The starting design was a minibinder of 93 residues, largely helical, set against the SpoOB alpha-helical domain-containing protein from Paenibacillus. Its relatives pass phosphate along the relay that controls sporulation. The structures and binding outcomes described here were all computed, and none was measured.

Target sequence: MGSNRPFNEECFSNQSENGAFLMGDERESDQDLRLIRLFNHYRHDWMNEIQLIFGYVKLRKYDKLESLMQNIKVKVQRESNVSKLGVPELIMYVFSVQAEVKELKLEVEMEHEIHLNELLIDCKELTRLLIAVIEVFKEHAVVHHEHEYGLQLKLTQTVGKLTIDGHYQCDKTGNQLLPALERVRLQSDMNMTWKTNQWDGHSIGVSIELPLNI
Starting design: RRFLTLEEFFDLLREFSRRRGDDLKAGLLSEFAFYYSFAAAIDDDFDPEDFLDAFDDEDNFEDDLEDAFIDKLKSDDGEDVVENLYDFFANAN

A model of the two together, with the target as the first chain:
């Protein structure tokens, strides 16, 4: 049976052509539209992985197939852990950067679930802080678009402490990033320990430690 | 049935979220789509309600499903399973 698939319009594509005026009321249909956009992003990512799966199955390269499946599982787990942070604005920001900013490879890691909305912290201020930090690196990556840059964020929750560790791989054009990060720090009201490091002009680290009140 | 319209898929996602006591959240999408597609790809008699019941109620369901999916990929059915998986994602528009 042939693989002929007819082109279909997406269900959200034909209703919002009045671009000068938008209704401001969020409804269940607006939540569905957000989910459709996110699903289409994941669908496109998945189609590349499916081609690799098919190749390894067809060639009976099962060791490579199992390695690929493990890598996909790790990626899905990372996305799931971000989705469980419980702070919709932060979650959507992270997914939007990952989907839309090709100049920056953003990775967010945590070894286990962290539910920020259940911690005794100011989630609104934390969200603003994290977005401002990521925006510093995003702006650098976009300006220097001849290269692809990587930002790894690791979130760690221990008793009494939340730690966010960022590591940005850059080149010597990154020497102005430390002043930009300092401006973000100074504009924040969070009770935090903040450290920045730079190694050999190629890497910048930022570490943010927040006390979790007992 | 192996193919769902986008509306039917989001109805299942909303029911899954309701069963877990969660609001429907963007973040459940990748985990749900991941395991649902595996179950649909390997089961000729796939029933979405049986999947929802198992996904919600059975301990180790996710690990068992991953093992079954990988075993099916390694079998003589492997190319058919990948075609089913591709059709799920290609036809979910």
């Amino acid at each position: 049976m042939g693989s002929n698939r007819p082109f279909n319009e997406e269900c959200f594509s034909n209703q919002s052509e009045n671009g000068a005026f938008l209704m401001g009321d969020e409804r269940e249909s607006d939540q569905d539209l957000r989910l459709i956009r996110l699903f289409n992003h994941y669908r496109h990512d998945w189609m590349n992985e499916i081609q690799l799966i098919f190749g390894y199955v067809k060639l009976r390269k099962y060791d490579k197939l199992e390695s690929l499946m493990q890598n996909i599982k790790v990626k899905v787990q990372r996305e799931s852990n971000v989705s469980k942070l419980g702070v919709p604005e932060l979650i959507m920001y992270v997914f939007s950067v990952q989907a839309e900013v090709k100049e920056l490879k953003l990775e967010v890691e945590m070894e286990h679930e962290i539910h920020l909305n259940e911690l005794l912290i100011d989630c609104k201020e934390l969200t603003r802080l994290l977005i401002a930090v990521i925006e510093v690196f995003k702006e650098h990556a976009v300006v220097h678009h001849e290269h692809e840059y990587g930002l790894q964020l690791k979130l760690t929750q221990t008793v009494g402490k939340l730690t966010i560790d960022g590591h940005y791989q850059c080149d010597k054009t990154g020497n102005q990033l430390l002043p930009a990060l300092e401006r973000v720090r100074l504009q924040s009201d969070m009770n935090m320990t903040w450290k920045t490091n730079q190694w050999d002009g190629h890497s910048i680290g930022v570490s943010i430690e927040l006390p979790l009140n007992i | 049935r192996r193919f769902l319209t986008l509306e039917e898929f989001f109805d299942l996602l909303r029911e899954f979220s309701r069963r877990r006591g969660d609001d429907l959240k963007a973040g459940l999408l990748s985990e749900f789509a991941f395991y649902y597609s595996f179950a649909a790809a390997i089961d000729d008699d796939f029933d979405p309600e049986d999947f929802l019941d198992a996904f919600d109620d059975e301990d180790n369901f996710e690990d068992d499903l991953e093992d079954a999916f990988i075993d099916k990929l390694k079998s003589d059915d492997g190319e058919d399973v990948v075609e089913n998986l591709y059709d799920f994602f290609a036809n979910a528009n």

The binder lay across a helical face of the target and met it with four of its helices. On helix 1, the binder's Leu6, Phe9 and Phe10 covered the target's Leu35, Ile36 and Phe39, while Arg14 formed a salt bridge with the target's Asp32. On helix 2, Leu29 sat against the target's Leu38, Phe39 and Tyr42, Phe34 against Trp46 and Val76, and Phe38 against Trp46 and Met69. Glu31, on the same helix, hydrogen-bonded to the target's Ser80 and paired with its Lys84.

Helix 4 brought a mixture of charge and grease. The binder's Glu66 formed a salt bridge with the target's Lys73, Lys74 formed one with the target's Glu66, and Leu73 nestled among the target's Ile53, Val57 and Leu65. Helix 5 finished the site: Val82 lay on the target's Phe54 and Val57, Leu85 and Tyr86 on Ile50, and Phe89 on Arg43, Trp46 and Ile50. Each step below was compared with the parent, meaning the best design up to that point.

Step 1 was G27A+F34L+L73V, and it was expected to be a much weaker binder than the parent, which was kept. In the parent, Gly27 gave a backbone hydrogen bond to the target's Ser83, Phe34 covered Trp46 and Val76, and Leu73 filled the space by Ile53, Val57 and Leu65. The model found no dependable placement for the variant, so there were no new contacts to compare. Two of the three replacements shrank greasy side chains, which may have cost packing, but the blame cannot be divided among them.

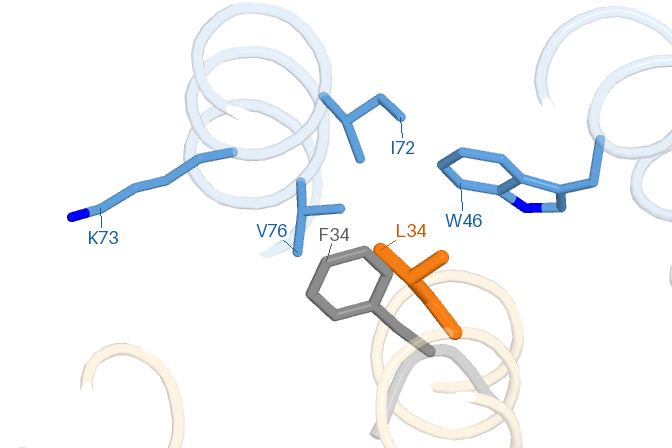
Close-up of F34L, with the old side chain in gray, the new one in orange and the target's Trp46, Ile72, Lys73 and Val76 in blue. These views use one predicted model apiece and draw its polar contacts as dashes; a bond that most other predictions lack is treated as absent in the text.

Step 2 tried Y86R on helix 5. It was predicted to leave binding about where it was, and the parent stayed. Tyr86 had rested on the target's Met47 and Ile50; Arg86 kept Met47 and let go of Ile50. Elsewhere, the binder's Arg20 came close to the target's Lys84, a pairing of like charges. The long carbon chain of arginine probably stood in for part of the tyrosine ring.

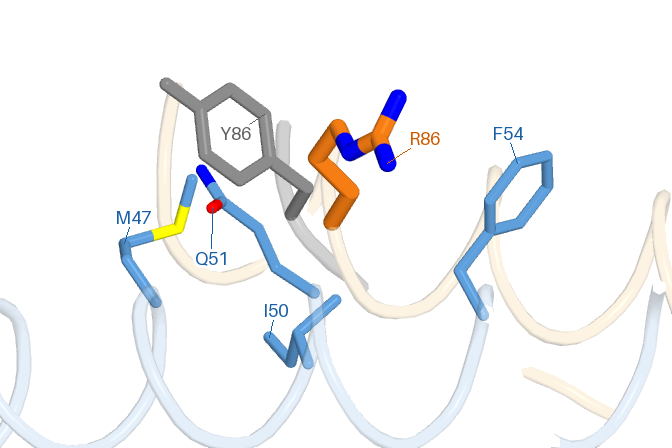
Close-up of Y86R beside the target's Met47, Ile50, Gln51 and Phe54.

Step 3 combined F34V+D63Q+G78F, and predicted binding came out roughly level with the parent, which was retained. Val34 still touched the target's Trp46 and Val76, as Phe34 had. Gln63 gained a hydrogen bond to the target's Lys73, and Phe78 spread over Phe54, Val57 and Lys58, where Gly78 had hardly reached. The binder also shifted, losing the salt bridge from Glu31 to Lys84, the backbone hydrogen bond from Lys74 to Tyr62 and the contact of Glu79 with Phe54. Gains and losses seem to have cancelled.

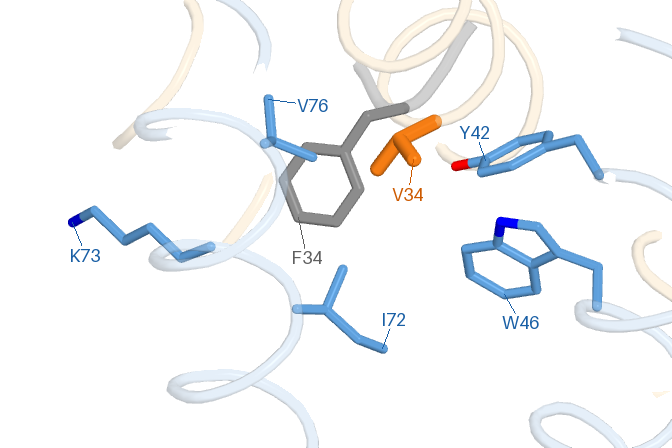
Close-up of F34V near the target's Tyr42, Trp46, Ile72, Lys73 and Val76.

With L28I+E31T+K74L, step 4 was predicted to diminish binding greatly, so the parent did not change. Leu28 had only skirted the target's Ser83. Glu31 and Lys74 had done more: the first bonded to Ser80 and paired with Lys84, and the second paired with the target's Glu66 while its backbone bonded to Tyr62. The variant had no reliably modelled interface. Both Thr31 and Leu74 lack the charge needed for those salt bridges, a likely part of the loss.

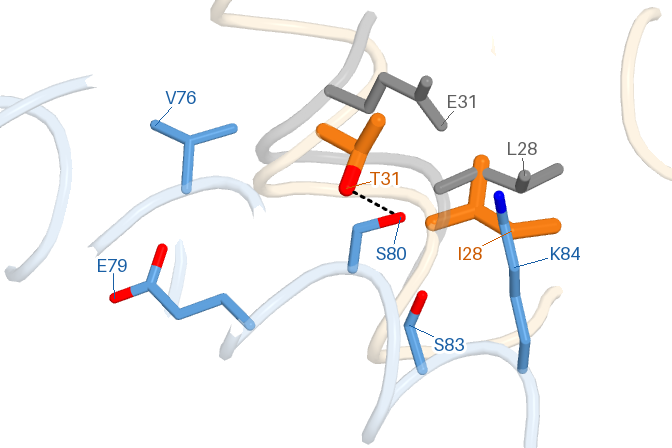
Close-up of E31T and L28I with the target's Val76, Glu79, Ser80, Ser83 and Lys84.

Step 5 was L13F+F34D+V82M. A much weaker binder was expected, and the parent was kept. Leu13 had lain at the edge of the target's Leu35, Phe34 on Trp46 and Val76, and Val82 on Phe54 and Val57. Again the model could not settle the complex. Asp34 put a negative charge where a greasy ring had faced Trp46, which probably hurt, though the other two replacements may have contributed.

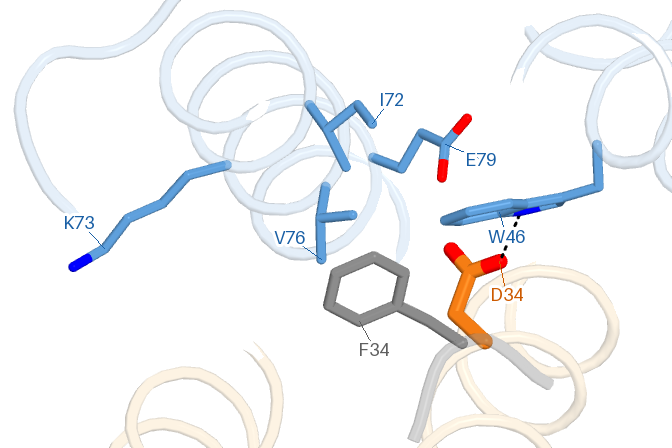
Close-up of F34D facing the target's Trp46, Ile72, Lys73, Val76 and Glu79.

Step 6, A90L, was predicted to make no real difference to binding, and the parent stood. Ala90, near the end of helix 5, had come just within reach of the target's Arg43. Leu90 grazed Arg43 and Met47 without settling firmly on either. Glu31 lost its salt bridge with Lys84, and the binder's Arg20 moved close to that same lysine. The added bulk probably found too little surface to matter.

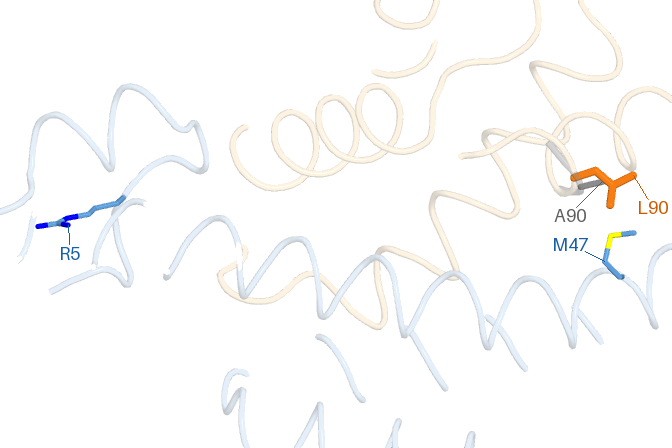
Close-up of A90L with the target's Arg5 and Met47.

Step 7 brought together L24V+E79A+V82M and was expected to be a far weaker binder, leaving the parent in place. Leu24 had packed on the target's Gln31 and Leu35, with a backbone hydrogen bond to Gln31. Glu79 had lain along Phe54, and Val82 on Phe54 and Val57. No trustworthy arrangement emerged for the variant. Val24 and Ala79 are both smaller than what they replaced, so lost contact area is a plausible cause, but not one that can be pinned to a position.

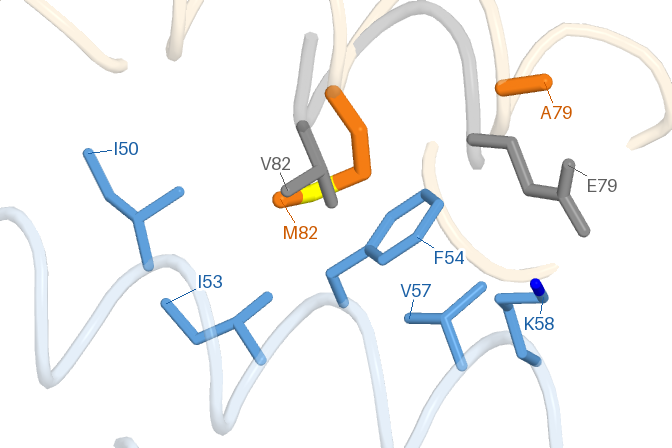
Close-up of V82M and E79A around the target's Ile50, Ile53, Phe54, Val57 and Lys58.

Step 8 replaced a single residue on helix 4, E66F, and was predicted to boost binding clearly; it became the new parent. Glu66 had paired with the target's Lys73. Phe66 gave up that salt bridge but still lay on Lys73, and it added contacts with Met69 and Gln70. The salt bridge between the binder's Arg14 and the target's Asp32 was also lost. As this was the only replacement, the gain belonged to it, probably because the ring covered more of the target than the acid had.

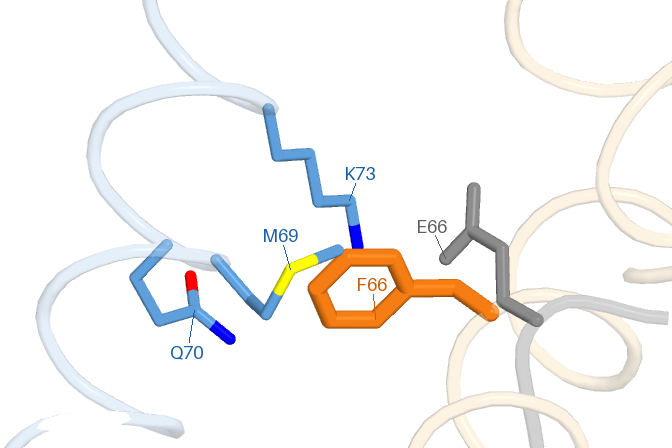
Close-up of E66F over the target's Met69, Gln70 and Lys73.

Step 9 put L73Y+E79D+V82F into the new parent. Binding was predicted to fall sharply, and the parent was unchanged. Leu73 had packed on the target's Ile53, Val57 and Leu65, Glu79 on Phe54, and Val82 on Ile53, Phe54 and Val57. The variant's complex could not be modelled with any assurance. Tyr73 and Phe82 are both bulkier than their predecessors and may have crowded this greasy patch.

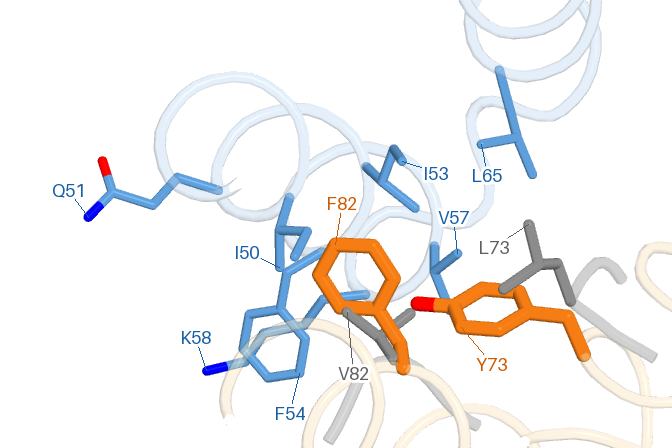
Close-up of L73Y and V82F, laid onto the earlier design's placement, by the target's Ile50, Gln51, Ile53, Phe54, Val57, Lys58 and Leu65.

Step 10 was F66Y+K74I+D77E, expected to be a much weaker binder, so the parent remained. The binder took up a different placement, in which neither Tyr66 nor Ile74 kept a lasting contact with the target. Phe66 had covered Met69, Gln70 and Lys73, and Lys74 had held Tyr62 and the target's Glu66. Only Glu77 gained anything, lying against Lys58. Ile74 cannot form a salt bridge, which may have helped to loosen helix 4.

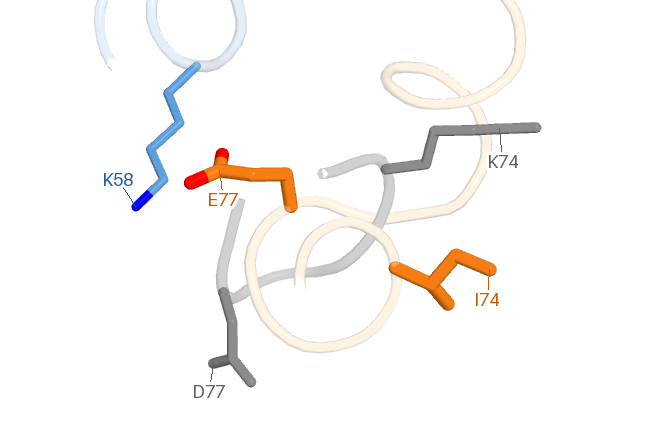
Close-up of K74I and D77E near the target's Lys58, with the old binder laid onto the new placement.

Step 11, E31Q+F34M+K74Y, was predicted to diminish binding, and the parent was kept. Gln31 preserved the hydrogen bond to the target's Ser80 but not the salt bridge with Lys84. Met34 held Trp46 and Val76 yet lost Ile72 and Lys73. Tyr74 packed on Tyr62 and Leu65 but dropped both the backbone hydrogen bond to Tyr62 and the pairing with the target's Glu66. Arg14 regained its salt bridge with Asp32, apparently too little to offset two lost charge pairs.

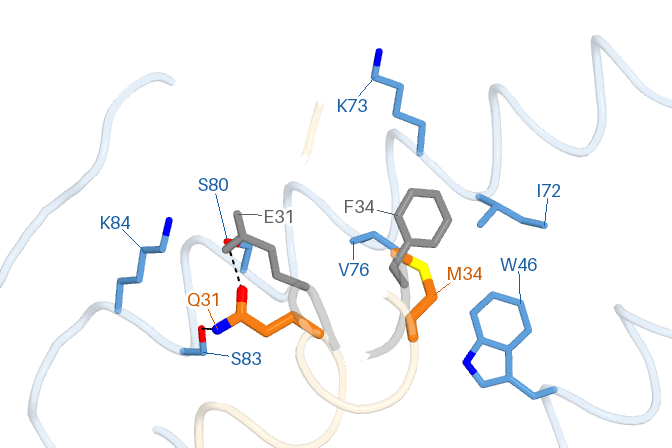
Close-up of F34M and E31Q by the target's Trp46, Ile72, Lys73, Val76, Ser80, Ser83 and Lys84.

Step 12 made three replacements on helix 2, K25A+F34Y+A40S, and was expected to be a far stronger binder; it became the parent. Positions 25 and 40 had no steady contact with the target before or after. Tyr34 kept Trp46, Ile72 and Val76, reached Glu49 and Lys75, and hydrogen-bonded to both of the last two. Around it, Ala33 came onto Trp46 and Tyr35 onto Val76, while Phe38 left Trp46. The visible gain lay at Tyr34, plausibly from its added polar group, but the three were never separated.

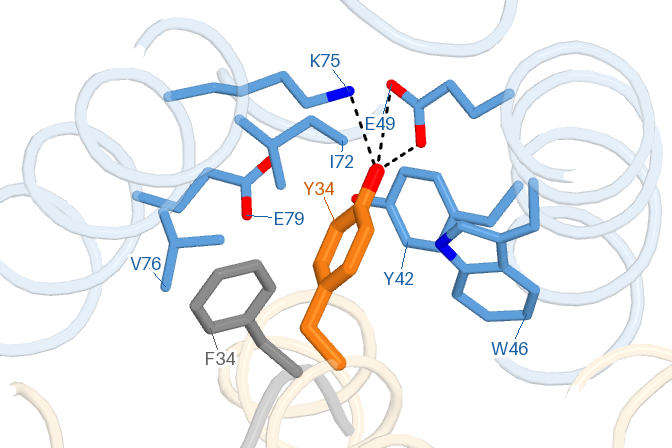
Close-up of F34Y among the target's Tyr42, Trp46, Glu49, Ile72, Lys75, Val76 and Glu79.

Step 13 was L24N+F38L+A90Q. It was predicted to boost binding again, by a clear margin, and was carried forward as the parent. Asn24 stayed on the target's Pro88 and Met92 but left Ile91. Leu38 lost Met69 and came only to the fringe of Trp46. Gln90, longer than alanine, packed on Met47. Phe89 gained Phe39 and Arg43, and Val82 recovered Ile53, yet Tyr34 lost its hydrogen bonds to Glu49 and Lys75. These mixed changes do not fully explain the improvement or show which replacement produced it.

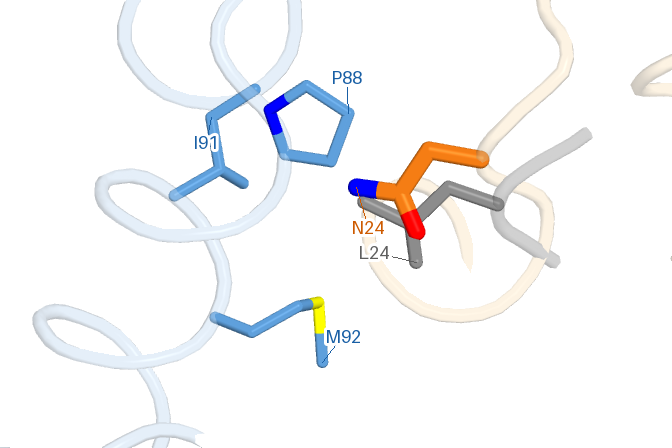
Close-up of L24N beside the target's Pro88, Ile91 and Met92.

Step 14 changed only Q90E, and predicted binding held steady, so the parent was not replaced. Glu90 packed on the target's Met47 just as Gln90 had. The two side chains are almost the same size, and the new negative charge gained no recorded partner, which fits the flat result.

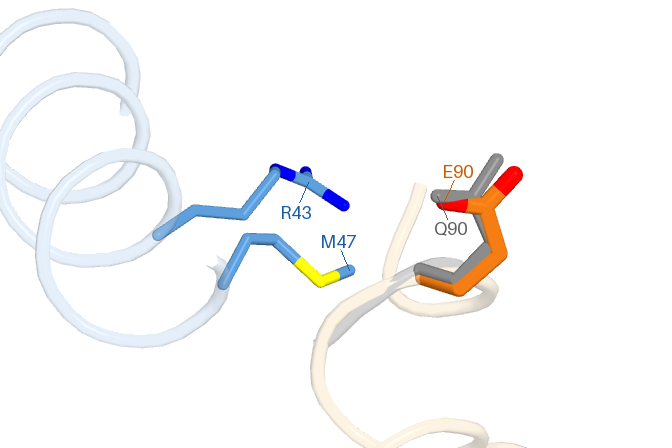
Close-up of Q90E with the target's Arg43 and Met47.

Step 15, E31L+L85V+F89W, was predicted to weaken binding severely, and the parent stood. Much of the interface survived: Val85 still touched Ile50, and Trp89 kept Phe39, Arg43, Trp46 and its backbone hydrogen bond to Arg43, adding Tyr42. Leu31, however, lost Val76 and the hydrogen bond to Ser80. A greasy side chain could not replace that polar contact, but this alone hardly accounts for so large a drop.

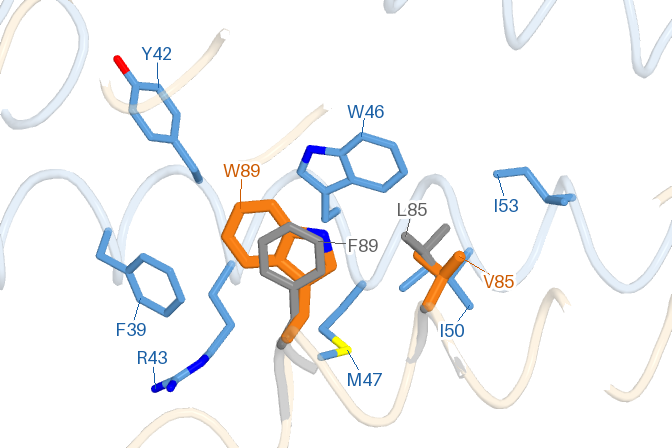
Close-up of F89W and L85V around the target's Phe39, Tyr42, Arg43, Trp46, Met47, Ile50 and Ile53.

Step 16 tried L28I+L29D+Y34W and was expected to be a much weaker binder; the parent was kept. Trp34 held the same Trp46, Ile72 and Val76 as Tyr34. Asp29 left Leu38, Phe39 and Tyr42 to bond with Ser80 and pair with Lys84, while Ile28 moved onto Leu35, Leu38 and Phe39. The binder shifted, and Asn24 lost Pro88 and Met92. Replacing a greasy residue with a charged one at 29 was probably costly, though the effect was not isolated.

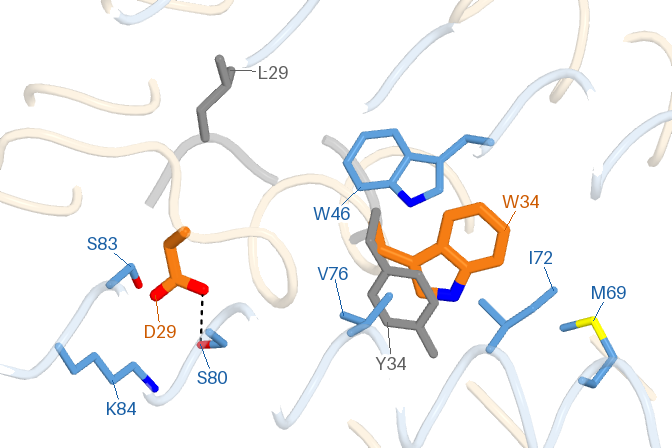
Close-up of Y34W and L29D near the target's Trp46, Met69, Ile72, Val76, Ser80, Ser83 and Lys84.

Step 17, E79W, was predicted to bind about as well as the parent, which was retained. Glu79 had lain on the target's Phe54; Trp79 did the same and extended to Lys58. Glu83 and Tyr86 also came onto Phe54. The wider aromatic surface brought no predicted benefit, perhaps because Phe54 was already well covered.

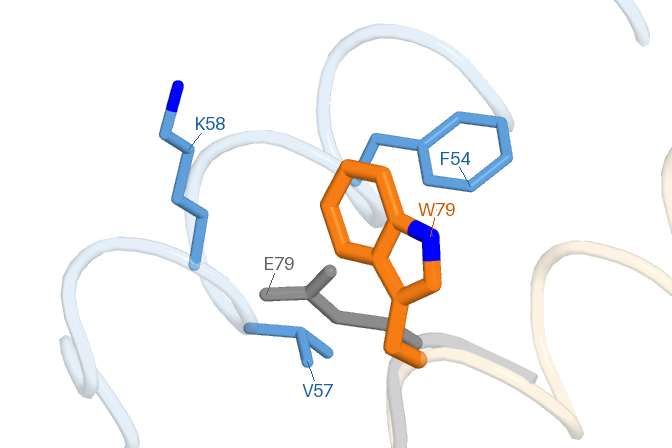
Close-up of E79W over the target's Phe54, Val57 and Lys58.

Step 18, N93G, was expected to leave binding essentially unaltered, and the parent remained. Asn93, in the tail after helix 5, had only brushed the target's Arg43, and Gly93 did the same. With so little contact at stake, removing the side chain probably had little to disturb.

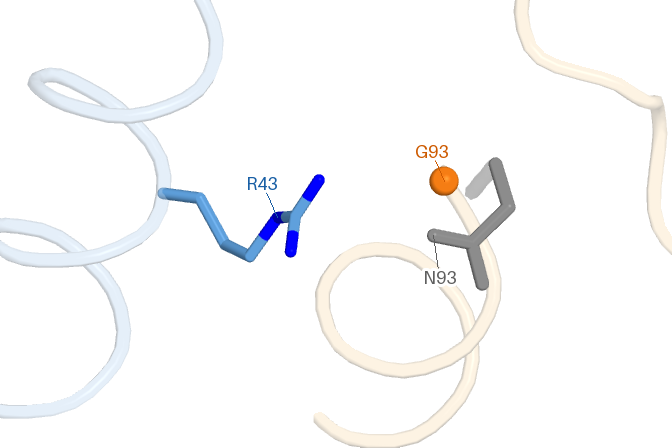
Close-up of N93G by the target's Arg43.

The best design overall was therefore the parent established by L24N+F38L+A90Q, which also carried E66F and K25A+F34Y+A40S. It was predicted to bind far more strongly than the starting design.

Final design: RRFLTLEEFFDLLREFSRRRGDDNAAGLLSEFAYYYSLASAIDDDFDPEDFLDAFDDEDNFEDDLFDAFIDKLKSDDGEDVVENLYDFFQNAN

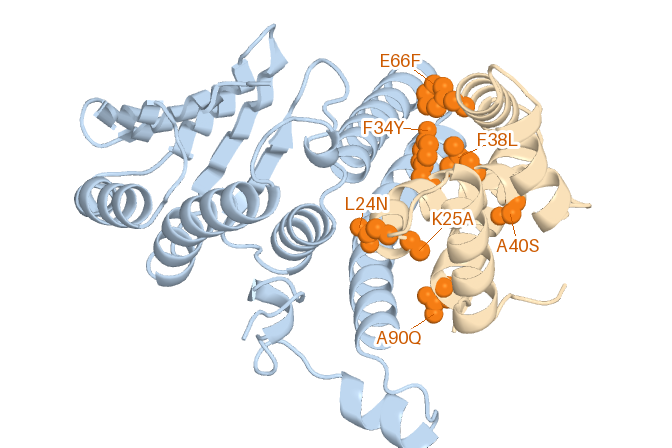
The whole final complex, with the target in pale blue, the binder in pale orange and the side chains that differ from the start as orange spheres.

The predictions favored a binder that covers this target's greasy helical face and places a few polar groups at its rim. The binder's Leu6, Phe9, Phe10 and Leu29 served the patch around Leu35, Phe39 and Tyr42, and Leu73, Val82 and Leu85 served Ile50, Ile53, Phe54 and Val57. These called for greasy side chains of fitting size: smaller or larger ones at 73, and larger ones at 82, appeared only in groups that fell sharply. Position 66 gave the clearest lesson, since phenylalanine alone improved on glutamate over Met69 and Lys73.

At 34, facing Trp46 and Val76, tyrosine was the favored choice, though it arrived with two other replacements and its hydrogen bonds did not last into the final design. Valine was tolerated there in one group; aspartate appeared in a group that failed badly. Glutamate at 31, near Ser80, and lysine at 74, opposite the target's Glu66, looked worth keeping, because every group that replaced either was predicted to bind less well. Asparagine at 24 and glutamine at 90 belonged to an improved group, but glutamate did equally well at 90. Positions 79, 86 and 93 each accepted the single replacement tried. What the predictions advised against was putting charge into the greasy patch at 29 or 34, or giving up the polar contacts at 31 and 74, with the caution that most of these changes were tested only in company.